Q: The target is uridylate kinase from Rhodospirillum rubrum: MSEDQPHANGAYYRRVLLKLSGEGLLGNKEFGLDLEMVDRVAGEVKAAHDRGIQVCLVIGGGNIFRGISTAAKGMDRTSADYMGMLATVMNALAVQNALEKRGVQTRVQSAIPMSMVCEPYIRRRAIRHMEKGRVVIFAAGTGNPFFTTDTAAALRAVEMNCDAILKATQVDGVYSADPNKVPDAVRFESLTFTDVLTRDLRVMDTSAIALARDNNIPIVVFSLHTPGALADVLDRRGRFTEILCDSHQE

The starting minibinder is: MKELVKRVVEKTGLDEDVVEYFLEQLSEAAALDSKDDDERDEAVKIFAEKLIEIAQKAKEEKENN

The two are predicted to dock like this:
Amino acid sequence: MSEDQPHANGAYYRRVLLKLSGEGLLGNKEFGLDLEMVDRVAGEVKAAHDRGIQVCLVIGGGNIFRGISTAAKGMDRTSADYMGMLATVMNALAVQNALEKRGVQTRVQSAIPMSMVCEPYIRRRAIRHMEKGRVVIFAAGTGNPFFTTDTAAALRAVEMNCDAILKATQVDGVYSADPNKVPDAVRFESLTFTDVLTRDLRVMDTSAIALARDNNIPIVVFSLHTPGALADVLDRRGRFTEILCDSHQE
Amino acid sequence: MKELVKRVVEKTGLDEDVVEYFLEQLSEAAALDSKDDDERDEAVKIFAEKLIEIAQKAKEEKENN
């Protein structure tokens, strides 16, 4: 069947950035890392990589840092942000290890210099890695406090000239209301960035949305709960919401 | 581990429970990429020293601004 498709030789995407929350690595744990879940994520990325798609990732740190929030009460915002950035380095190394075990060459690049464990972020080197068939995981956000991992993801996607930001969330798209609380919530198939901003839909923070909009990079919101979900999204199948620039209508 | 936790707490002023949890999670993650306990422990130490450096730099910047 796939060999009979008129466009089977052309991938819709050449290069994508996959944004994962740190909570996506928890499995059934309250906090930390579930190695089976990490391996499952690596399997999804491997499937995309094996199709010849250049993949880079940004992974949040909330599974590690936010899980200690009671003990972190009163912590200085700048210190908390830096600990969160270090948590993302830990998650990136874990995912790198899982990908390497599956035969996918992977490089971690950190915005905070950590030369003993990974490379520094260098734009040209990251592009070269992907062109040579390596997956790149960007860690430590922007390297500056006060920016979210979603903003870092948008920045890296622009710098890598990605065709899309694929945001994996707990639900399979953007809904009219929280589908876990409102039975009648409806999943949008597509939205404009203007729709997201004017309706105050909580997809990503405002800075991340603005970066993607200004650089014409679509955001695709989907869920990794179902095996093969990433591959389905890359083939434009399955359940997702696509957020497009207004100029797309032109 | 205990000595490293105490060092980080002393140098950063962070809560001991927070530091202990963070370094334990770091040790677990480092074990995935390490061939033995010595390599894992060295990786944990590198991360701990980086945390100290970042926290001290952040404190200096706050005091100067």

All structures and binding effects here are computed, and none has been tested experimentally.

Binder F47, in helix 3, lies against target V89, M90, L93, M114 and V117. Does F47N make this a weaker binder?

A: Yes, it is predicted to be weaker, so the start remains the incumbent. The mutant cannot be placed reliably, but a small polar amide probably cannot replace a ring among so many hydrophobic side chains.

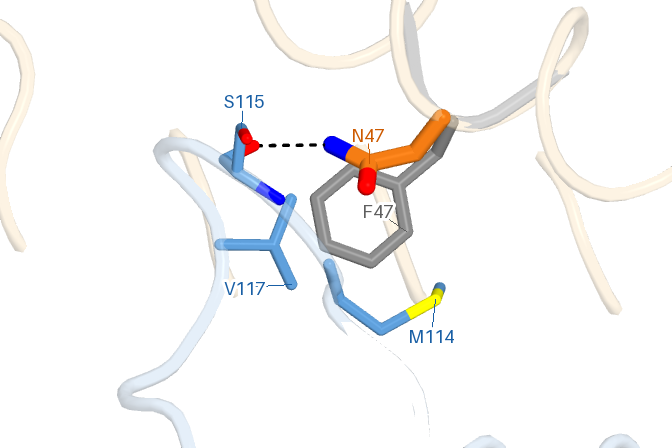
F47N near target M114, S115 and V117, with the old side chain gray, the new one orange and target residues blue. These views use one predicted model apiece and draw its polar contacts as dashes; only those that persist from model to model count as bonds in the text.

Q: Binder V18, in helix 2, touches target A71, A72 and M83. Does V18L improve binding?

A: No, predicted binding is worse. The pose is too uncertain to show why, though leucine may be too long for this spot.

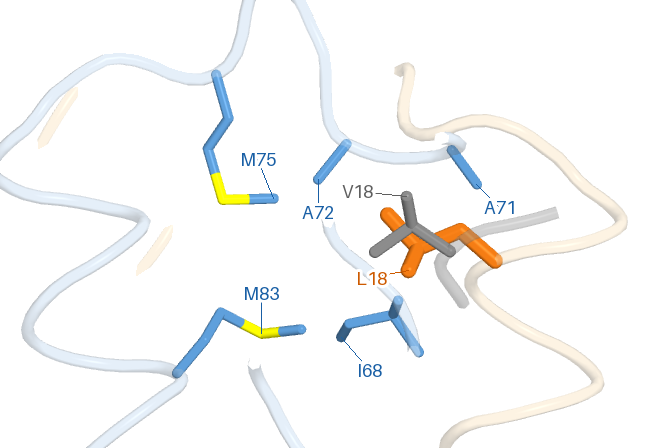
V18L with target I68, A71, A72, M75 and M83.

Q: Binder L26, in helix 2, rests on target M90. Briefly, what is the expected effect of L26I?

A: It is expected to enhance binding, and this mutant becomes the incumbent. Isoleucine still meets target M90 while binder F22 loses that contact, so the contacts don't explain the gain.

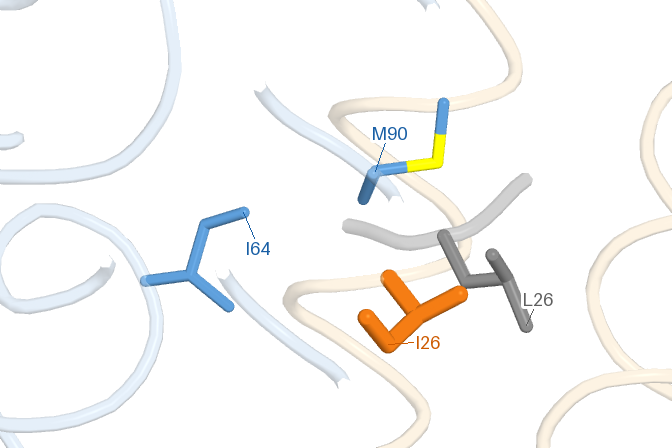
L26I with target I64 and M90.

Q: Binder D15 sits in a loop, without lasting target contact. Does D15F do anything to binding at all?

A: Not really: it is predicted to be neutral, and D15 stays. The ring reaches target K73, G74 and M75, but binder V18 and Y21 both leave target I68. Gains and losses may cancel.

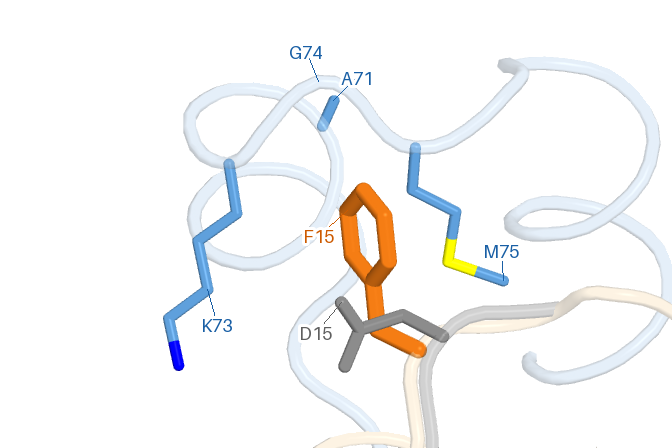
D15F with target A71, K73, G74 and M75.

Q: Binder A29, in helix 2, touches target M90. Predict the consequence of A29V for target engagement.

A: Probably stronger engagement, so A29V joins L26I in the incumbent. Valine keeps the contact, binder F22 regains target M90, and binder L32 gains target A94 and a backbone hydrogen bond to target N97. A little more hydrophobic bulk may seat the helix better.

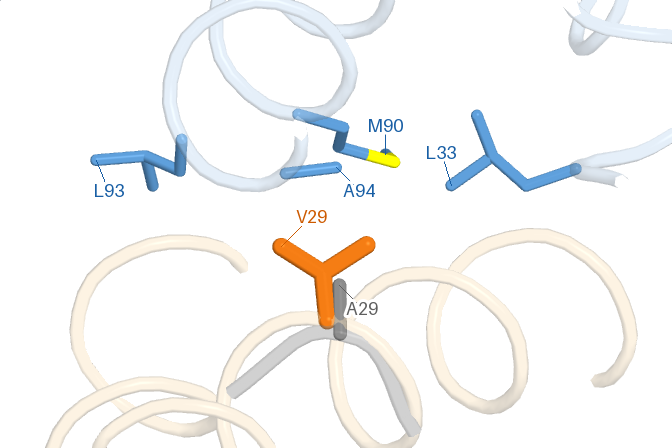
A29V with target L33, M90, L93 and A94.

Q: Binder A58, in helix 3, has no consistent partner on the target. Does A58K weaken binding?

A: No, modelled binding is about unchanged, and alanine stays. Lysine touches target T78, forms a salt bridge with target D76 and hydrogen-bonds to target S79. These may only repay the cost of desolvating and ordering it.

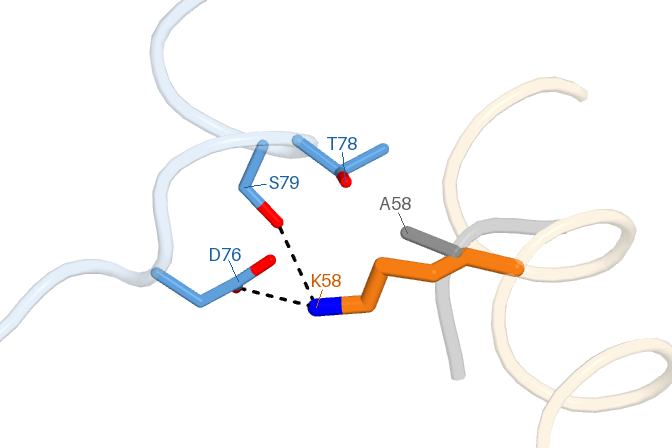
A58K with target D76, T78 and S79.

Q: Binder L32, in helix 2, contacts target L35, A94 and N97, with a backbone hydrogen bond to the last. Does L32T improve binding?

A: No, it is predicted to make binding worse. Threonine retains only target L35, and binder Y21 loses its hold on target I64. The shorter, more polar side chain probably cannot span leucine's patch.

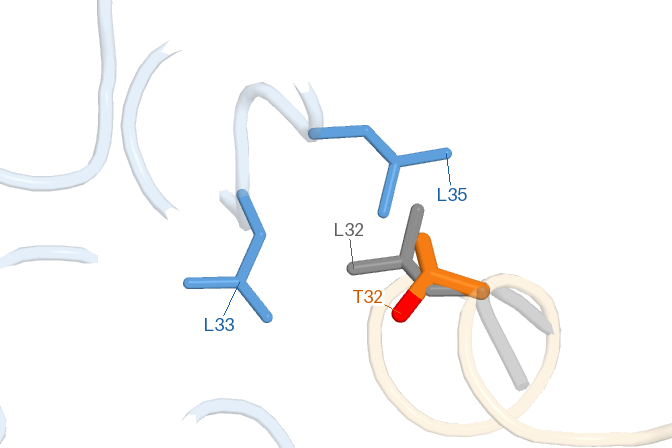
L32T with target L33 and L35.

Q: In short, what is expected from L32P, which replaces that same leucine against target L35, A94 and N97?

A: It is expected to diminish binding greatly, so L32 stays. Proline touches only target N97, without the hydrogen bond. Like threonine it covers less of the patch, and it may also distort the helix.

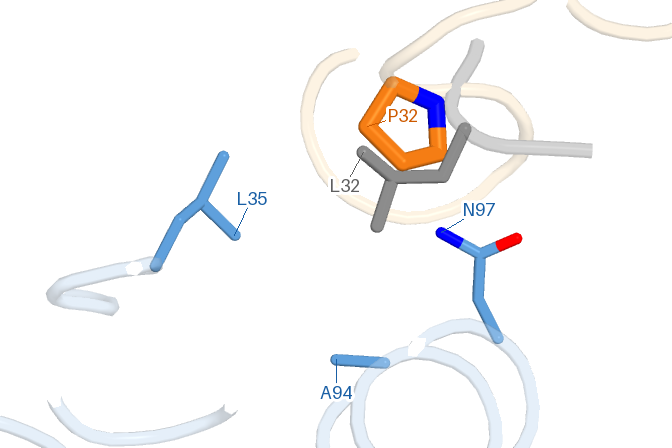
L32P with target L35, A94 and N97.

Q: Binder K50, in helix 3, lies against target M114 and hydrogen-bonds to the backbone of target P113. Does K50W affect binding at all?

A: Yes, it sharply weakens predicted binding. Tryptophan keeps both interactions and adds target L86 and I112, so its own contacts don't explain the drop. Binder V29 loses target M90, suggesting that packing suffers elsewhere.

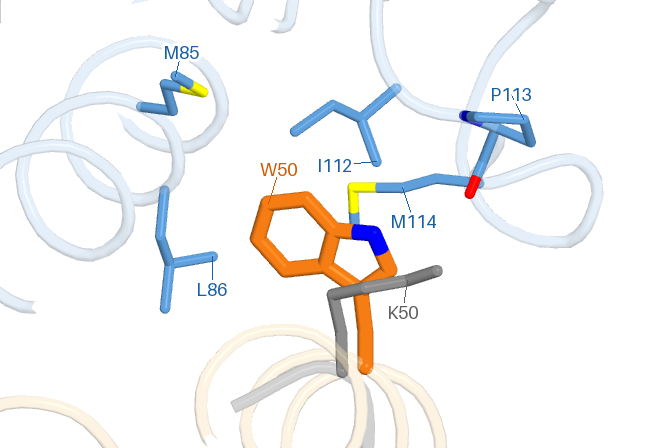
K50W with target L86, I112, P113 and M114.

Q: Predict the consequence of K50L, replacing the same lysine beside target P113 and M114.

A: Probably much weaker engagement, so K50 stays. Leucine touches target M114 and V117 but loses the hydrogen bond, and binder V29 again leaves target M90. Both replacements suggest that this site prefers a flexible, charged side chain to a hydrophobic one.

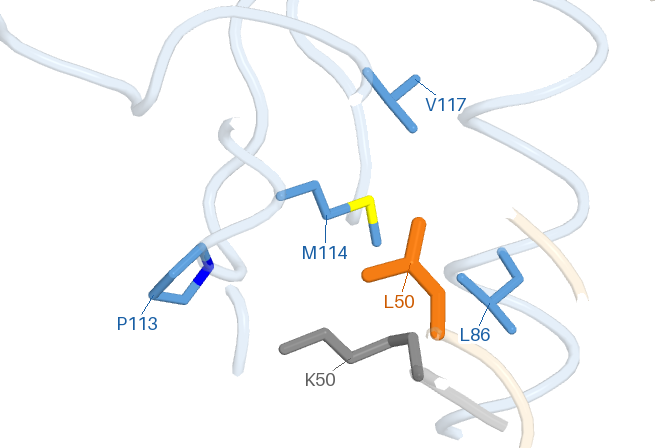
K50L with target L86, P113, M114 and V117.

Q: Binder I54, in helix 3, touches only target Y82 in the incumbent. Does I54L make this a weaker binder?

A: No, it is predicted to be a stronger one, and the edit is carried forward. Leucine reaches target L86 and I112 as well as Y82. Branching farther from the backbone probably fits this hydrophobic cluster better.

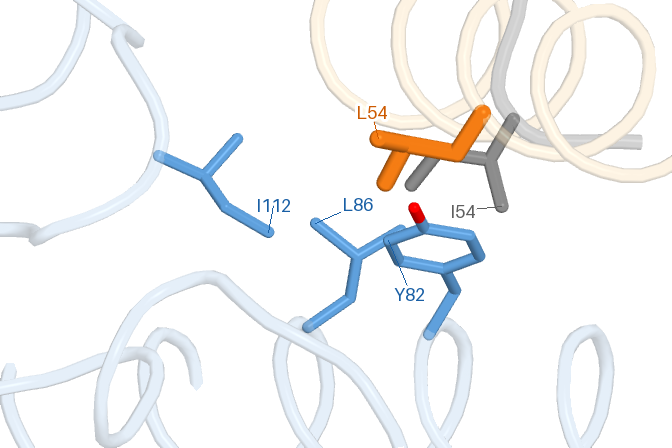
I54L with target Y82, L86 and I112.

Q: Binder K62, in helix 3, only grazes target D76. Does K62E improve binding?

A: No, computed binding is worse, and lysine stays. Glutamate puts a negative charge near target D76, so repulsion is the likely cause.

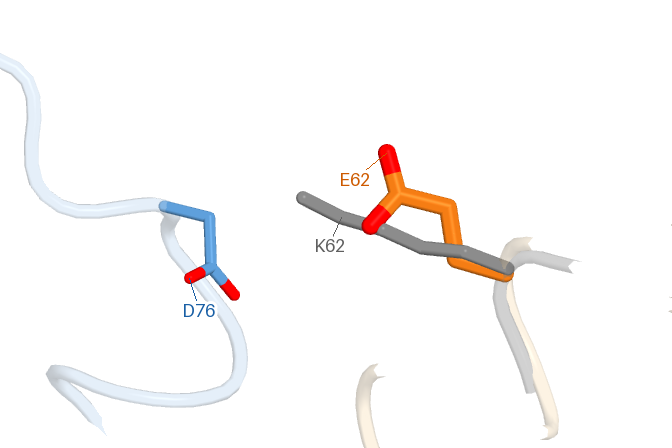
K62E with target D76.

Q: Binder A55, in helix 3, makes no persistent target contact. What should A55I do?

A: It is expected to enhance binding, and this mutant becomes the incumbent. Isoleucine reaches target S79, plausibly filling space that alanine leaves empty without disturbing other contacts.

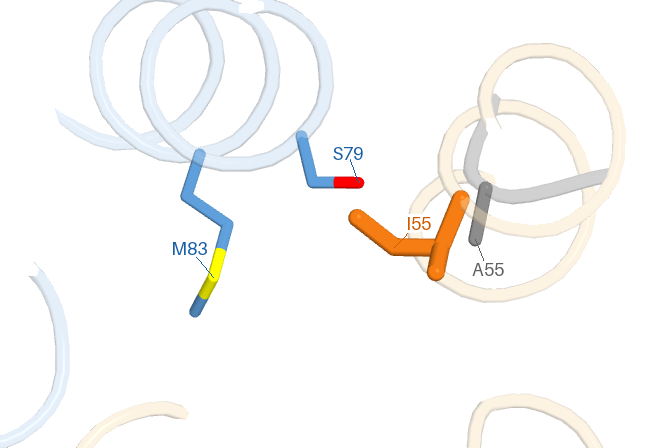
A55I with target S79 and M83.

Q: Binder Y21, in helix 2, nestles against target F31, I64, G67 and I68, hydrogen-bonding to the backbone of that I64. Does Y21D do anything to binding?

A: Yes, it is predicted to weaken it greatly. Aspartate keeps only target I68, and binder F22 loses target I64 and M90. A short, charged side chain probably suits this largely nonpolar surface poorly.

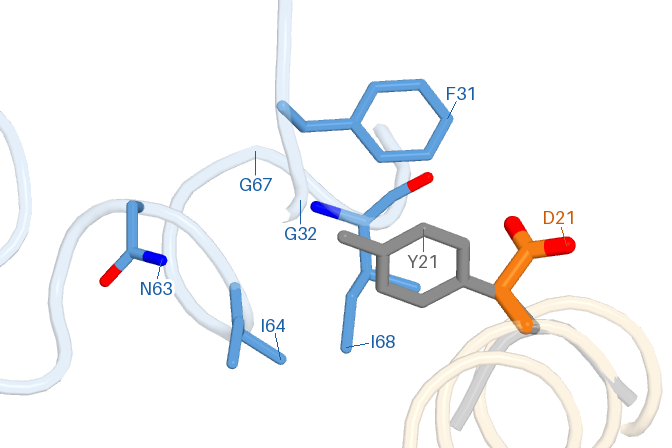
Y21D with target F31, I64, G67 and I68.

Q: Binder Q25, in helix 2, touches target I64. Predict the consequence of Q25F for engagement.

A: Probably weaker engagement, so glutamine stays. The ring adds target G32, N63 and A87, but binder L14, V18 and F22 lose target M83, I68 and M90, respectively. Its bulk may displace more useful packing.

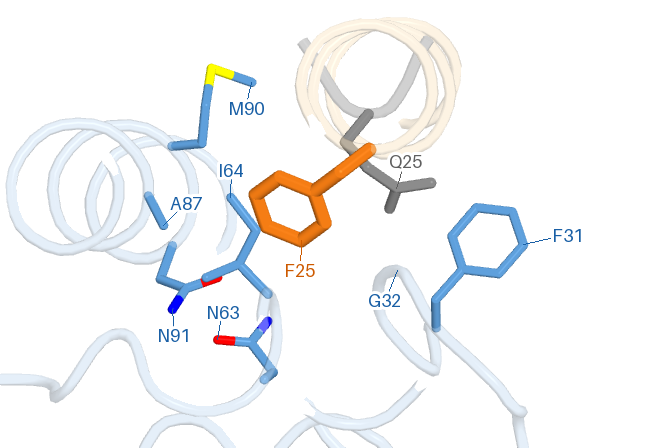
Q25F with target G32, N63, I64 and A87.

Q: Which design comes out best overall?

A: The incumbent carrying L26I, A29V, I54L and A55I. It is predicted to bind far better than the start, with a confidently modelled interface. Its sequence is: MKELVKRVVEKTGLDEDVVEYFLEQISEVAALDSKDDDERDEAVKIFAEKLIELIQKAKEEKENN

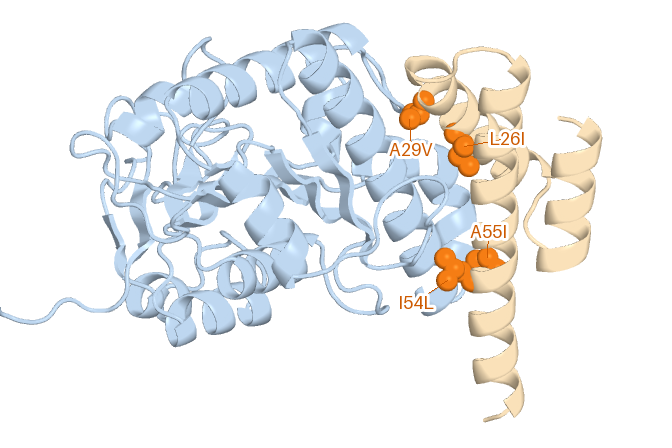
The whole final complex, with the target pale blue, the binder pale orange and the side chains changed from the start as orange spheres.

Q: What does this target want from a binder?

A: The predictions favor a closely fitted hydrophobic face on binder helices 2 and 3. Aromatic binder residues cover much of it: Y21 around target I64, and F22 and F47 around target M90. Medium-sized aliphatic side chains complete it, with binder I26 and V29 on target M90, binder L32 by target L35 and A94, binder L54 among target Y82, L86 and I112, and binder I55 on target S79.

They also favor keeping binder V18, Q25 and K50, and avoiding small polar replacements for binder Y21, L32 or F47, proline at binder position 32, and negative charge near target D76. Extra contacts alone are a poor guide: D15F, A58K, K50W and Q25F all add some, yet none improves predicted binding.